# Nanobody edits against large ribosomal subunit protein eL18

The target is large ribosomal subunit protein eL18.

Target sequence: MVTLSHKITGPSNFYVRKLIRDLWKTKRNIWRQISKKLSGSRKNRVEANLKRINNKTQEGDVIVIPGKVLGNGTLDHRVTIACLDCSRNAREKITNSGSTLLSIEELLAENPEGSGVKIFY

Starting nanobody, numbered sequentially like the target: QVQLVESGGGLVRTGGSLRLSCAASGSISGPFITKWYRQAPGLQREWIATIFRSGRLEYASSVEGRFTGSRENEETVYLYLNNLEPEDTAVYYCEVTLGPFRNYYWGQGTQVTVSS

Backbone model:
Amino acid sequence: MVTLSHKITGPSNFYVRKLIRDLWKTKRNIWRQISKKLSGSRKNRVEANLKRINNKTQEGDVIVIPGKVLGNGTLDHRVTIACLDCSRNAREKITNSGSTLLSIEELLAENPEGSGVKIFY
Amino acid sequence: QVQLVESGGGLVRTGGSLRLSCAASGSISGPFITKWYRQAPGLQREWIATIFRSGRLEYASSVEGRFTGSRENEETVYLYLNNLEPEDTAVYYCEVTLGPFRNYYWGQGTQVTVSS
Repeated sequence: MVTLSHKITGPSNFYVRKLIRDLWKTKRNIWRQISKKLSGSRKNRVEANLKRINNKTQEGDVIVIPGKVLGNGTLDHRVTIACLDCSRNAREKITNSGSTLLSIEELLAENPEGSGVKIFY
Repeated sequence: QVQLVESGGGLVRTGGSLRLSCAASGSISGPFITKWYRQAPGLQREWIATIFRSGRLEYASSVEGRFTGSRENEETVYLYLNNLEPEDTAVYYCEVTLGPFRNYYWGQGTQVTVSS
């Protein structure tokens, strides 16, 4: 069972710790890079709003954001986005644009090889 | 090679219920993602629900509590529309994605009409 929501501190770190281990076990460079990023300081995690995602992605991109997606802005093309956390407003905007929001665990389960996945910093 | 069939629309009275289906055949593992949208005349297409292969569900706030999605098998999902209101009148579309990098597929839509 995988959850998209994540409390800032405390017991929710268990889910992040498990994810870190699972990413590392793939032995794939892209997943191990995400594992390392999540293993570091929480304040170094990515915060990406939809405006920045829209400006730096193209139709059909699959990105992994080791952090939180914020609702400012819009998407005008389809992107598959995997992240640790996402506001409700951002979730609705992503889906209404035809894009897809996943947890990192969900994308990992469907693509353990990491082919075609881009890390979004 | 993928064949997408949606059905189950119709005319129903306020307060009634319908079951929509979306079947995607011709794939080894079935859809990773199935999304339901609707579009009323003169309005923008509105996302209403997402059903993942795992069975995880997401709903738009406008339908949460009234609509329920379910996965019957690897190829077929349902969307149960309950407590229908005239404002739910629309053409309902499913969109499927077979994997993170596969093409998107759309159905032709099924009409739902809710009379007072």

All structures and effects on binding described here are computed predictions, not experimental measurements.

## Y104→P

With Y104→P in the binder's CDR3, the design ranks about level with the starting nanobody, which is the first reference. Tyrosine lies against target loop residue R78, whereas proline finds no lasting partner. Binder E95 also loses its salt bridge to R78, while binder S54 gains a hydrogen bond to target E106. The R78 contacts may be dispensable, or the gain may offset their loss.

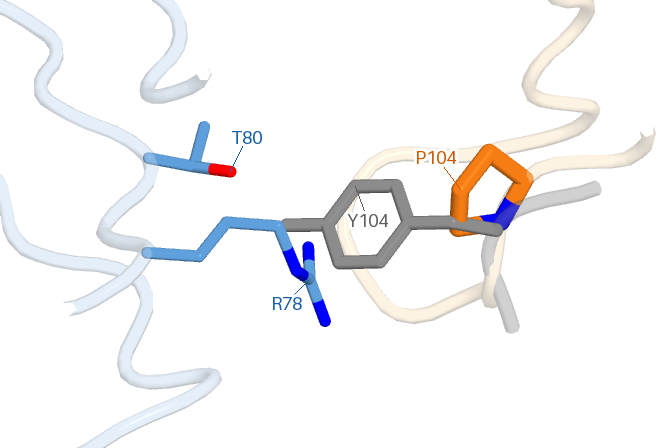
Y104→P beside target R78 and T80, with the old side chain gray, the new one orange and target residues blue. Only one of the repeated predictions is pictured each time, with dashes for its possible hydrogen bonds; some don't hold up in repeat predictions, and the text doesn't count them.

## R56→V

R56→V, in the binder's CDR2, ranks far worse. Arginine forms a salt bridge with target helix residue E106, which the short, nonpolar valine cannot reproduce. The variant has no reliably predicted binding position, so the importance of that bridge is an inference.

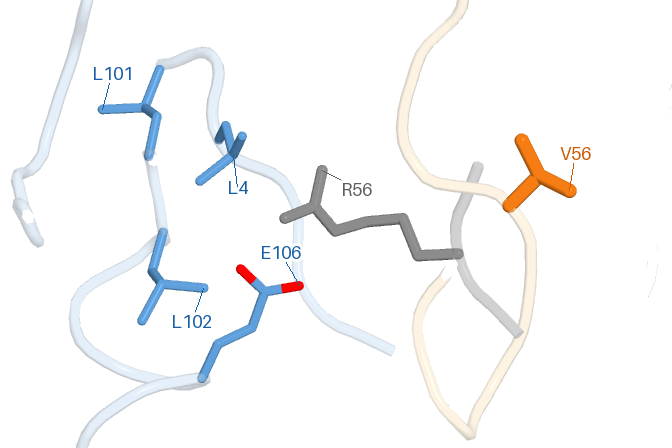
R56→V laid onto the earlier design's pose, with target L4, L101, L102 and E106.

## K35→T

The binder's CDR1 edit K35→T gives a design that ranks much worse. Lysine hydrogen-bonds to target T100 and to the backbone of the target loop at G98 and S99. Threonine is probably too short to reach these partners, and the nanobody can no longer be placed with confidence.

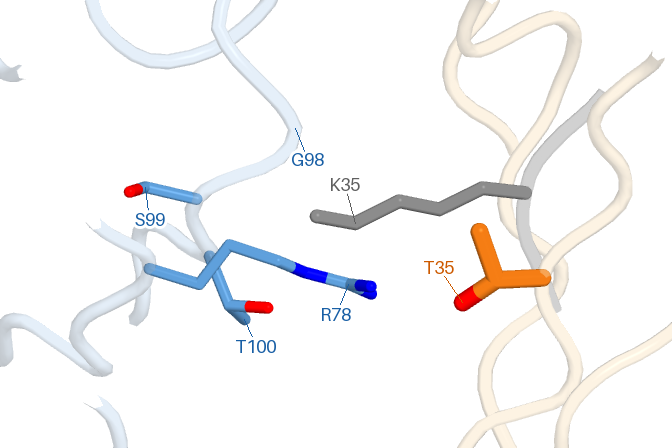
K35→T near target R78, G98, S99 and T100.

## F101→S

F101→S in the binder's CDR3 leaves the ranking essentially unchanged. The phenylalanine ring rests on target V62 and the S115–V117 loop, while serine makes no persistent contact. Elsewhere, binder R56 comes close to the similarly charged target R91. Extensive as the ring's contacts look, they appear to contribute little.

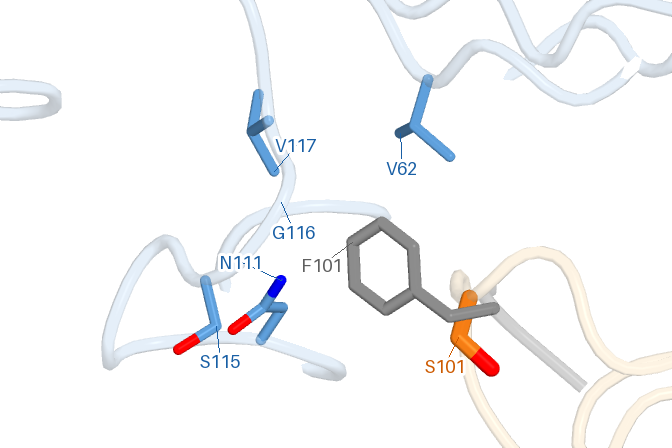
F101→S with target V62, N111, S115, G116 and V117.

## F52→I

With F52→I in the binder's CDR2, the design ranks better. Both side chains make hydrophobic contact with target strand residue L102, but nearby binder S54 now sits against target E106 and hydrogen-bonds to it. The smaller, branched isoleucine may let CDR2 settle closer to the helix. The edit is kept, and this design becomes the reference.

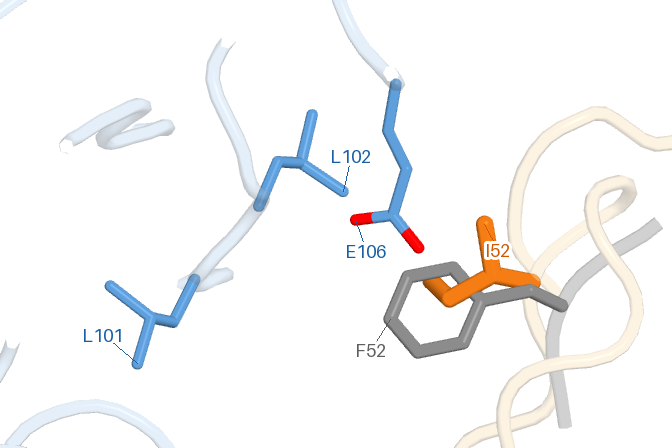
F52→I beside target L101, L102 and E106.

## F32→Y

F32→Y, in the binder's CDR1, ranks far worse than the reference. Tyrosine retains the ring's contacts with target L102 and E110 and adds a hydrogen bond to the backbone of target E106. Binder S54, however, no longer fits closely against E106. The site may have little room for a hydroxyl, though these small changes do not explain so large a drop.

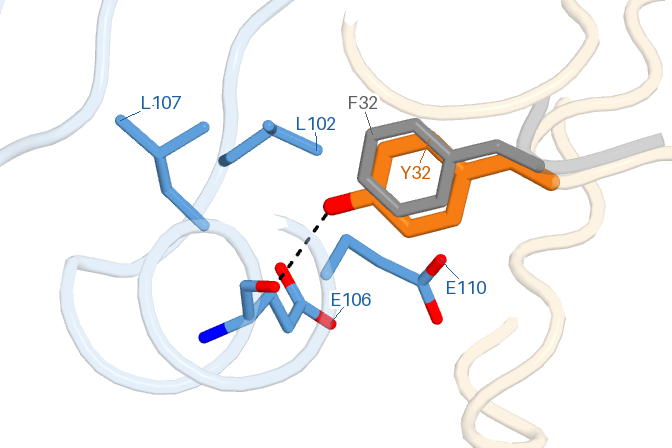
F32→Y among target L102, E106, L107 and E110.

## P100→V

The design carrying P100→V in the binder's CDR3 ranks about the same. Like proline, valine touches target helix residues L107 and E110, and it also reaches target V62. Either compact nonpolar side chain seems to serve, and the reference keeps proline.

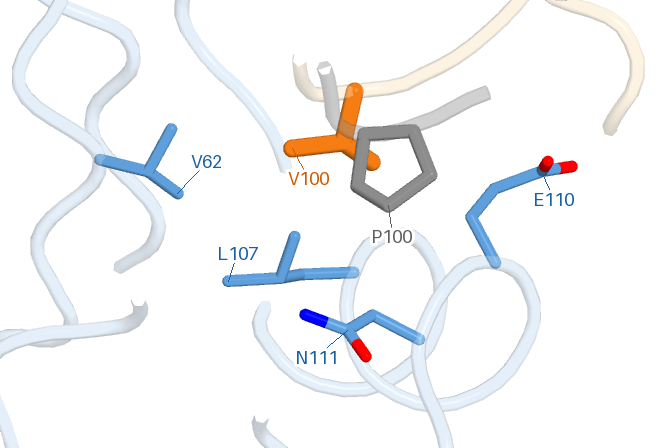
P100→V with target V62, L107, E110 and N111.

## R56→N

R56→N in the binder ranks much worse. In the reference, arginine pairs with target E106 and hydrogen-bonds to the backbone of target L101, despite lying near positive target R91. Asparagine contacts and hydrogen-bonds to E106 but has neither the charge nor the L101 bond.

Binder F32 also trades target L102 for L107, and binder S54 leaves E106 for a backbone-mediated hydrogen bond with target E110. A short neutral group appears unable to hold the original arrangement.

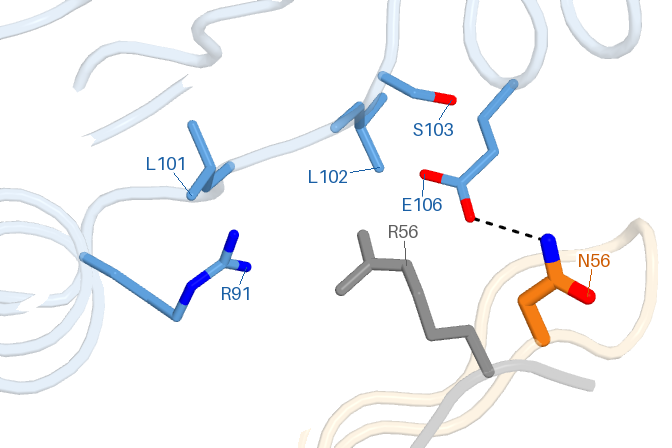
R56→N near target R91, L101, L102, S103 and E106.

## K35→W

Binder edit K35→W ranks far worse. Lysine's slender chain delivers an amine to target G98, S99 and T100, even with positive target R78 nearby. A bulky, rigid indole is unlikely to reproduce those hydrogen bonds, and no dependable docking geometry emerges.

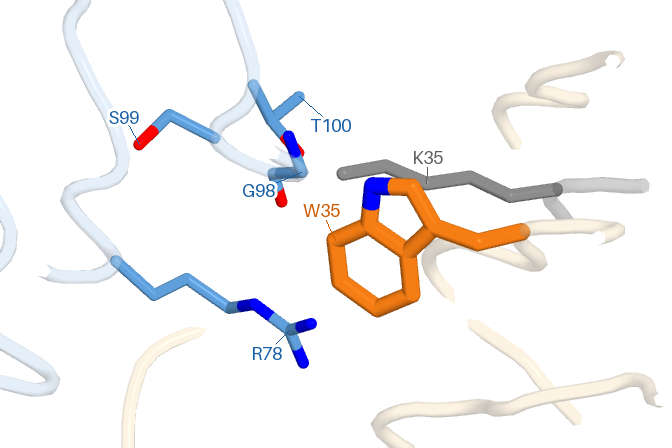
K35→W with target R78, G98, S99 and T100.

## K35→T with I52 present

Made in the binder that now carries I52, K35→T again ranks far worse. Lysine's hydrogen bonds to target G98, S99 and T100 disappear, and threonine forms no consistent contact in their place. Removing the positive charge near target R78 evidently does not compensate.

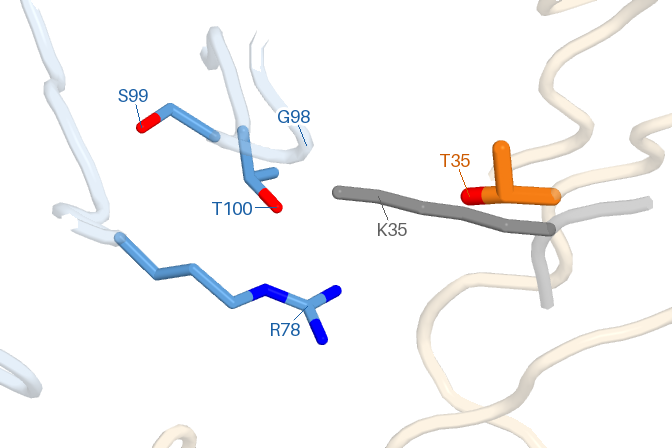
K35→T near target R78, G98, S99 and T100.

## R56→G

With R56→G in the binder, the design ranks much worse. Glycine only grazes target E106, forfeiting the salt bridge and the bond to the target's L101 backbone. Binder S54 loosens against E106, while binder E58 gains contact with target R91. Together with valine and asparagine, this suggests that the position needs arginine's reach and charge.

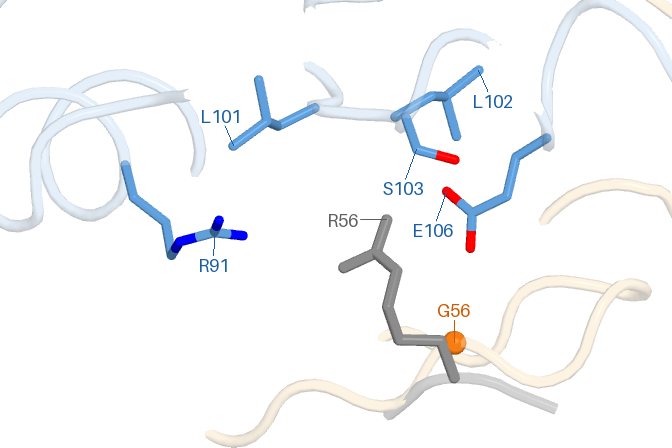
R56→G with target R91, L101, L102, S103 and E106.

## F32→H

The binder's F32→H edit ranks far worse. Histidine gives up phenylalanine's packing against target L102 and E110, making only a backbone-mediated hydrogen bond with E110. Binder R53 loses its salt bridge to E110, and binder S54 lets go of target E106. New contacts from binder P31 to E110, and from binder F101 to target L107 and E110, do not make up the difference. A smaller, polar ring seems a poor match for the leucine surface.

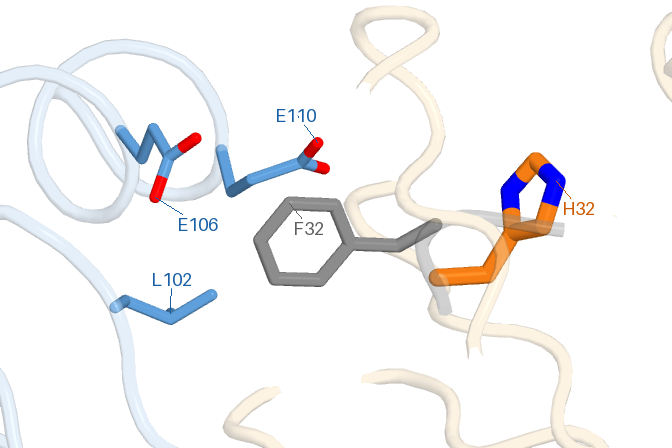
F32→H beside target L102, E106 and E110.

## T97→Q

T97→Q in the binder's CDR3 ranks better. Neither threonine nor the longer glutamine holds a regular contact with the target, so direct contacts do not explain the gain. An effect on the shape of CDR3 is possible but unproven. This design, carrying I52 and Q97, becomes the reference.

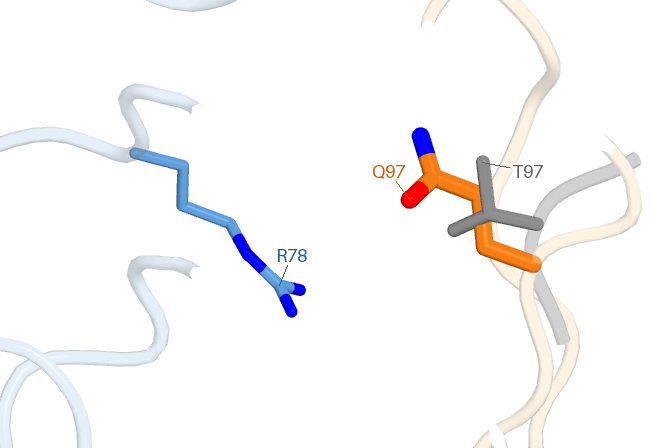
T97→Q with target R78.

## F32→S

F32→S in the binder ranks far worse. Serine touches and hydrogen-bonds to target E110 but lacks the ring's contact with target L102, and the nanobody shifts position. Binder I33 now meets L102, and binder Q97 hydrogen-bonds to target T80 and T100. Meanwhile, binder P100 leaves target L107 and E110, and binder S54 loses its close fit with target E106. The ring probably helps set the nanobody's orientation against the helix.

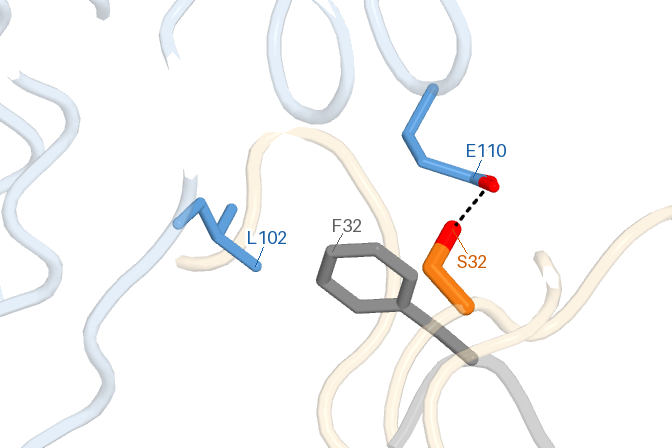
F32→S near target L102 and E110.

## K35→E

Reversing the binder's charge with K35→E gives a design that ranks much worse, with an uncertain binding mode. Glutamate might seem suited to nearby target R78, but it cannot donate lysine's hydrogen bonds to target G98, S99 and T100. As with threonine and tryptophan, the loss of that long donor is the likely cause.

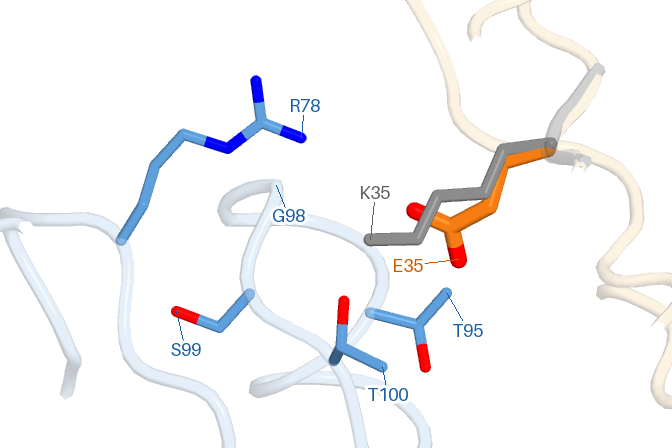
K35→E laid onto the earlier design's pose, with target R78, T95, G98, S99 and T100.

## F32→G

Binder edit F32→G ranks far worse. Without a side chain, the position loses target L102 and only brushes target E110. As with serine, binder I33 takes up L102 and binder Q97 bonds to target T80 and T100. Binder S54 detaches from target E106, and binder P100 from target L107. Every replacement of F32 disturbs the fit of S54, suggesting that phenylalanine supports neighboring contacts as well as its own.

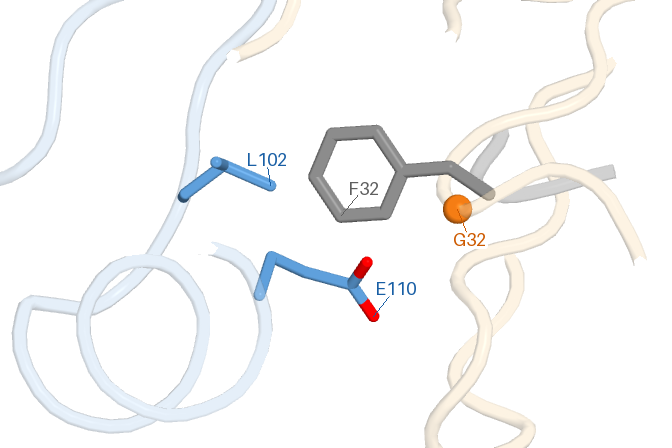
F32→G with target L102 and E110.

## Final design

The best design combines F52→I and T97→Q and ranks far better than the start, with a moderately confident predicted interface. In this model, binder I52 lies against target E106 rather than L102, and binder E58 forms a salt bridge with target R91.

Final nanobody sequence: QVQLVESGGGLVRTGGSLRLSCAASGSISGPFITKWYRQAPGLQREWIATIIRSGRLEYASSVEGRFTGSRENEETVYLYLNNLEPEDTAVYYCEVQLGPFRNYYWGQGTQVTVSS

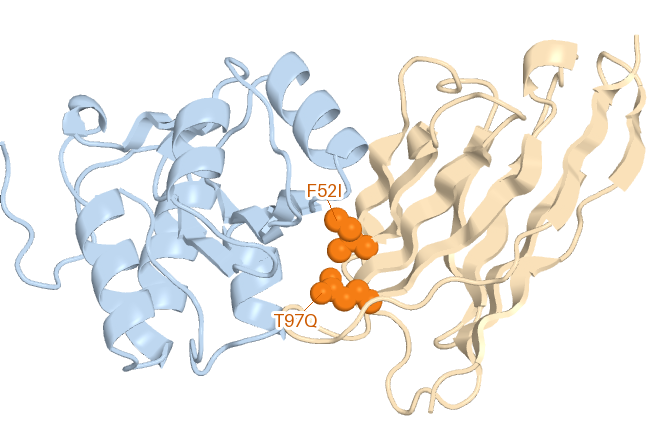
The whole final complex, with the target pale blue, the binder pale orange and side chains that differ from the start as orange spheres.

## What the predictions favor against eL18

Binder positions 32, 35 and 56 appear to carry the interface. The predictions favor phenylalanine at 32, an unsubstituted nonpolar ring spanning target L102 and E110. At 35 they favor lysine, a long, flexible donor for the target's G98–T100 segment. At 56 they favor arginine, which reaches both target E106 and the L101 backbone.

Around this core, isoleucine is preferred to phenylalanine at binder position 52, and glutamine to threonine at 97, the latter without a clear structural reason. Binder R53 and S54 add polar contacts with target E110 and E106, although neither is edited directly. Binder positions 100, 101 and 104 are more tolerant, each accepting the substitution tried with little change.

The edits to avoid are those that shrink F32 or make it more polar, and those that replace K35 or R56, even though both sit near target arginines. Extra hydrogen bonds do not rescue the predicted binding when these core residues are lost.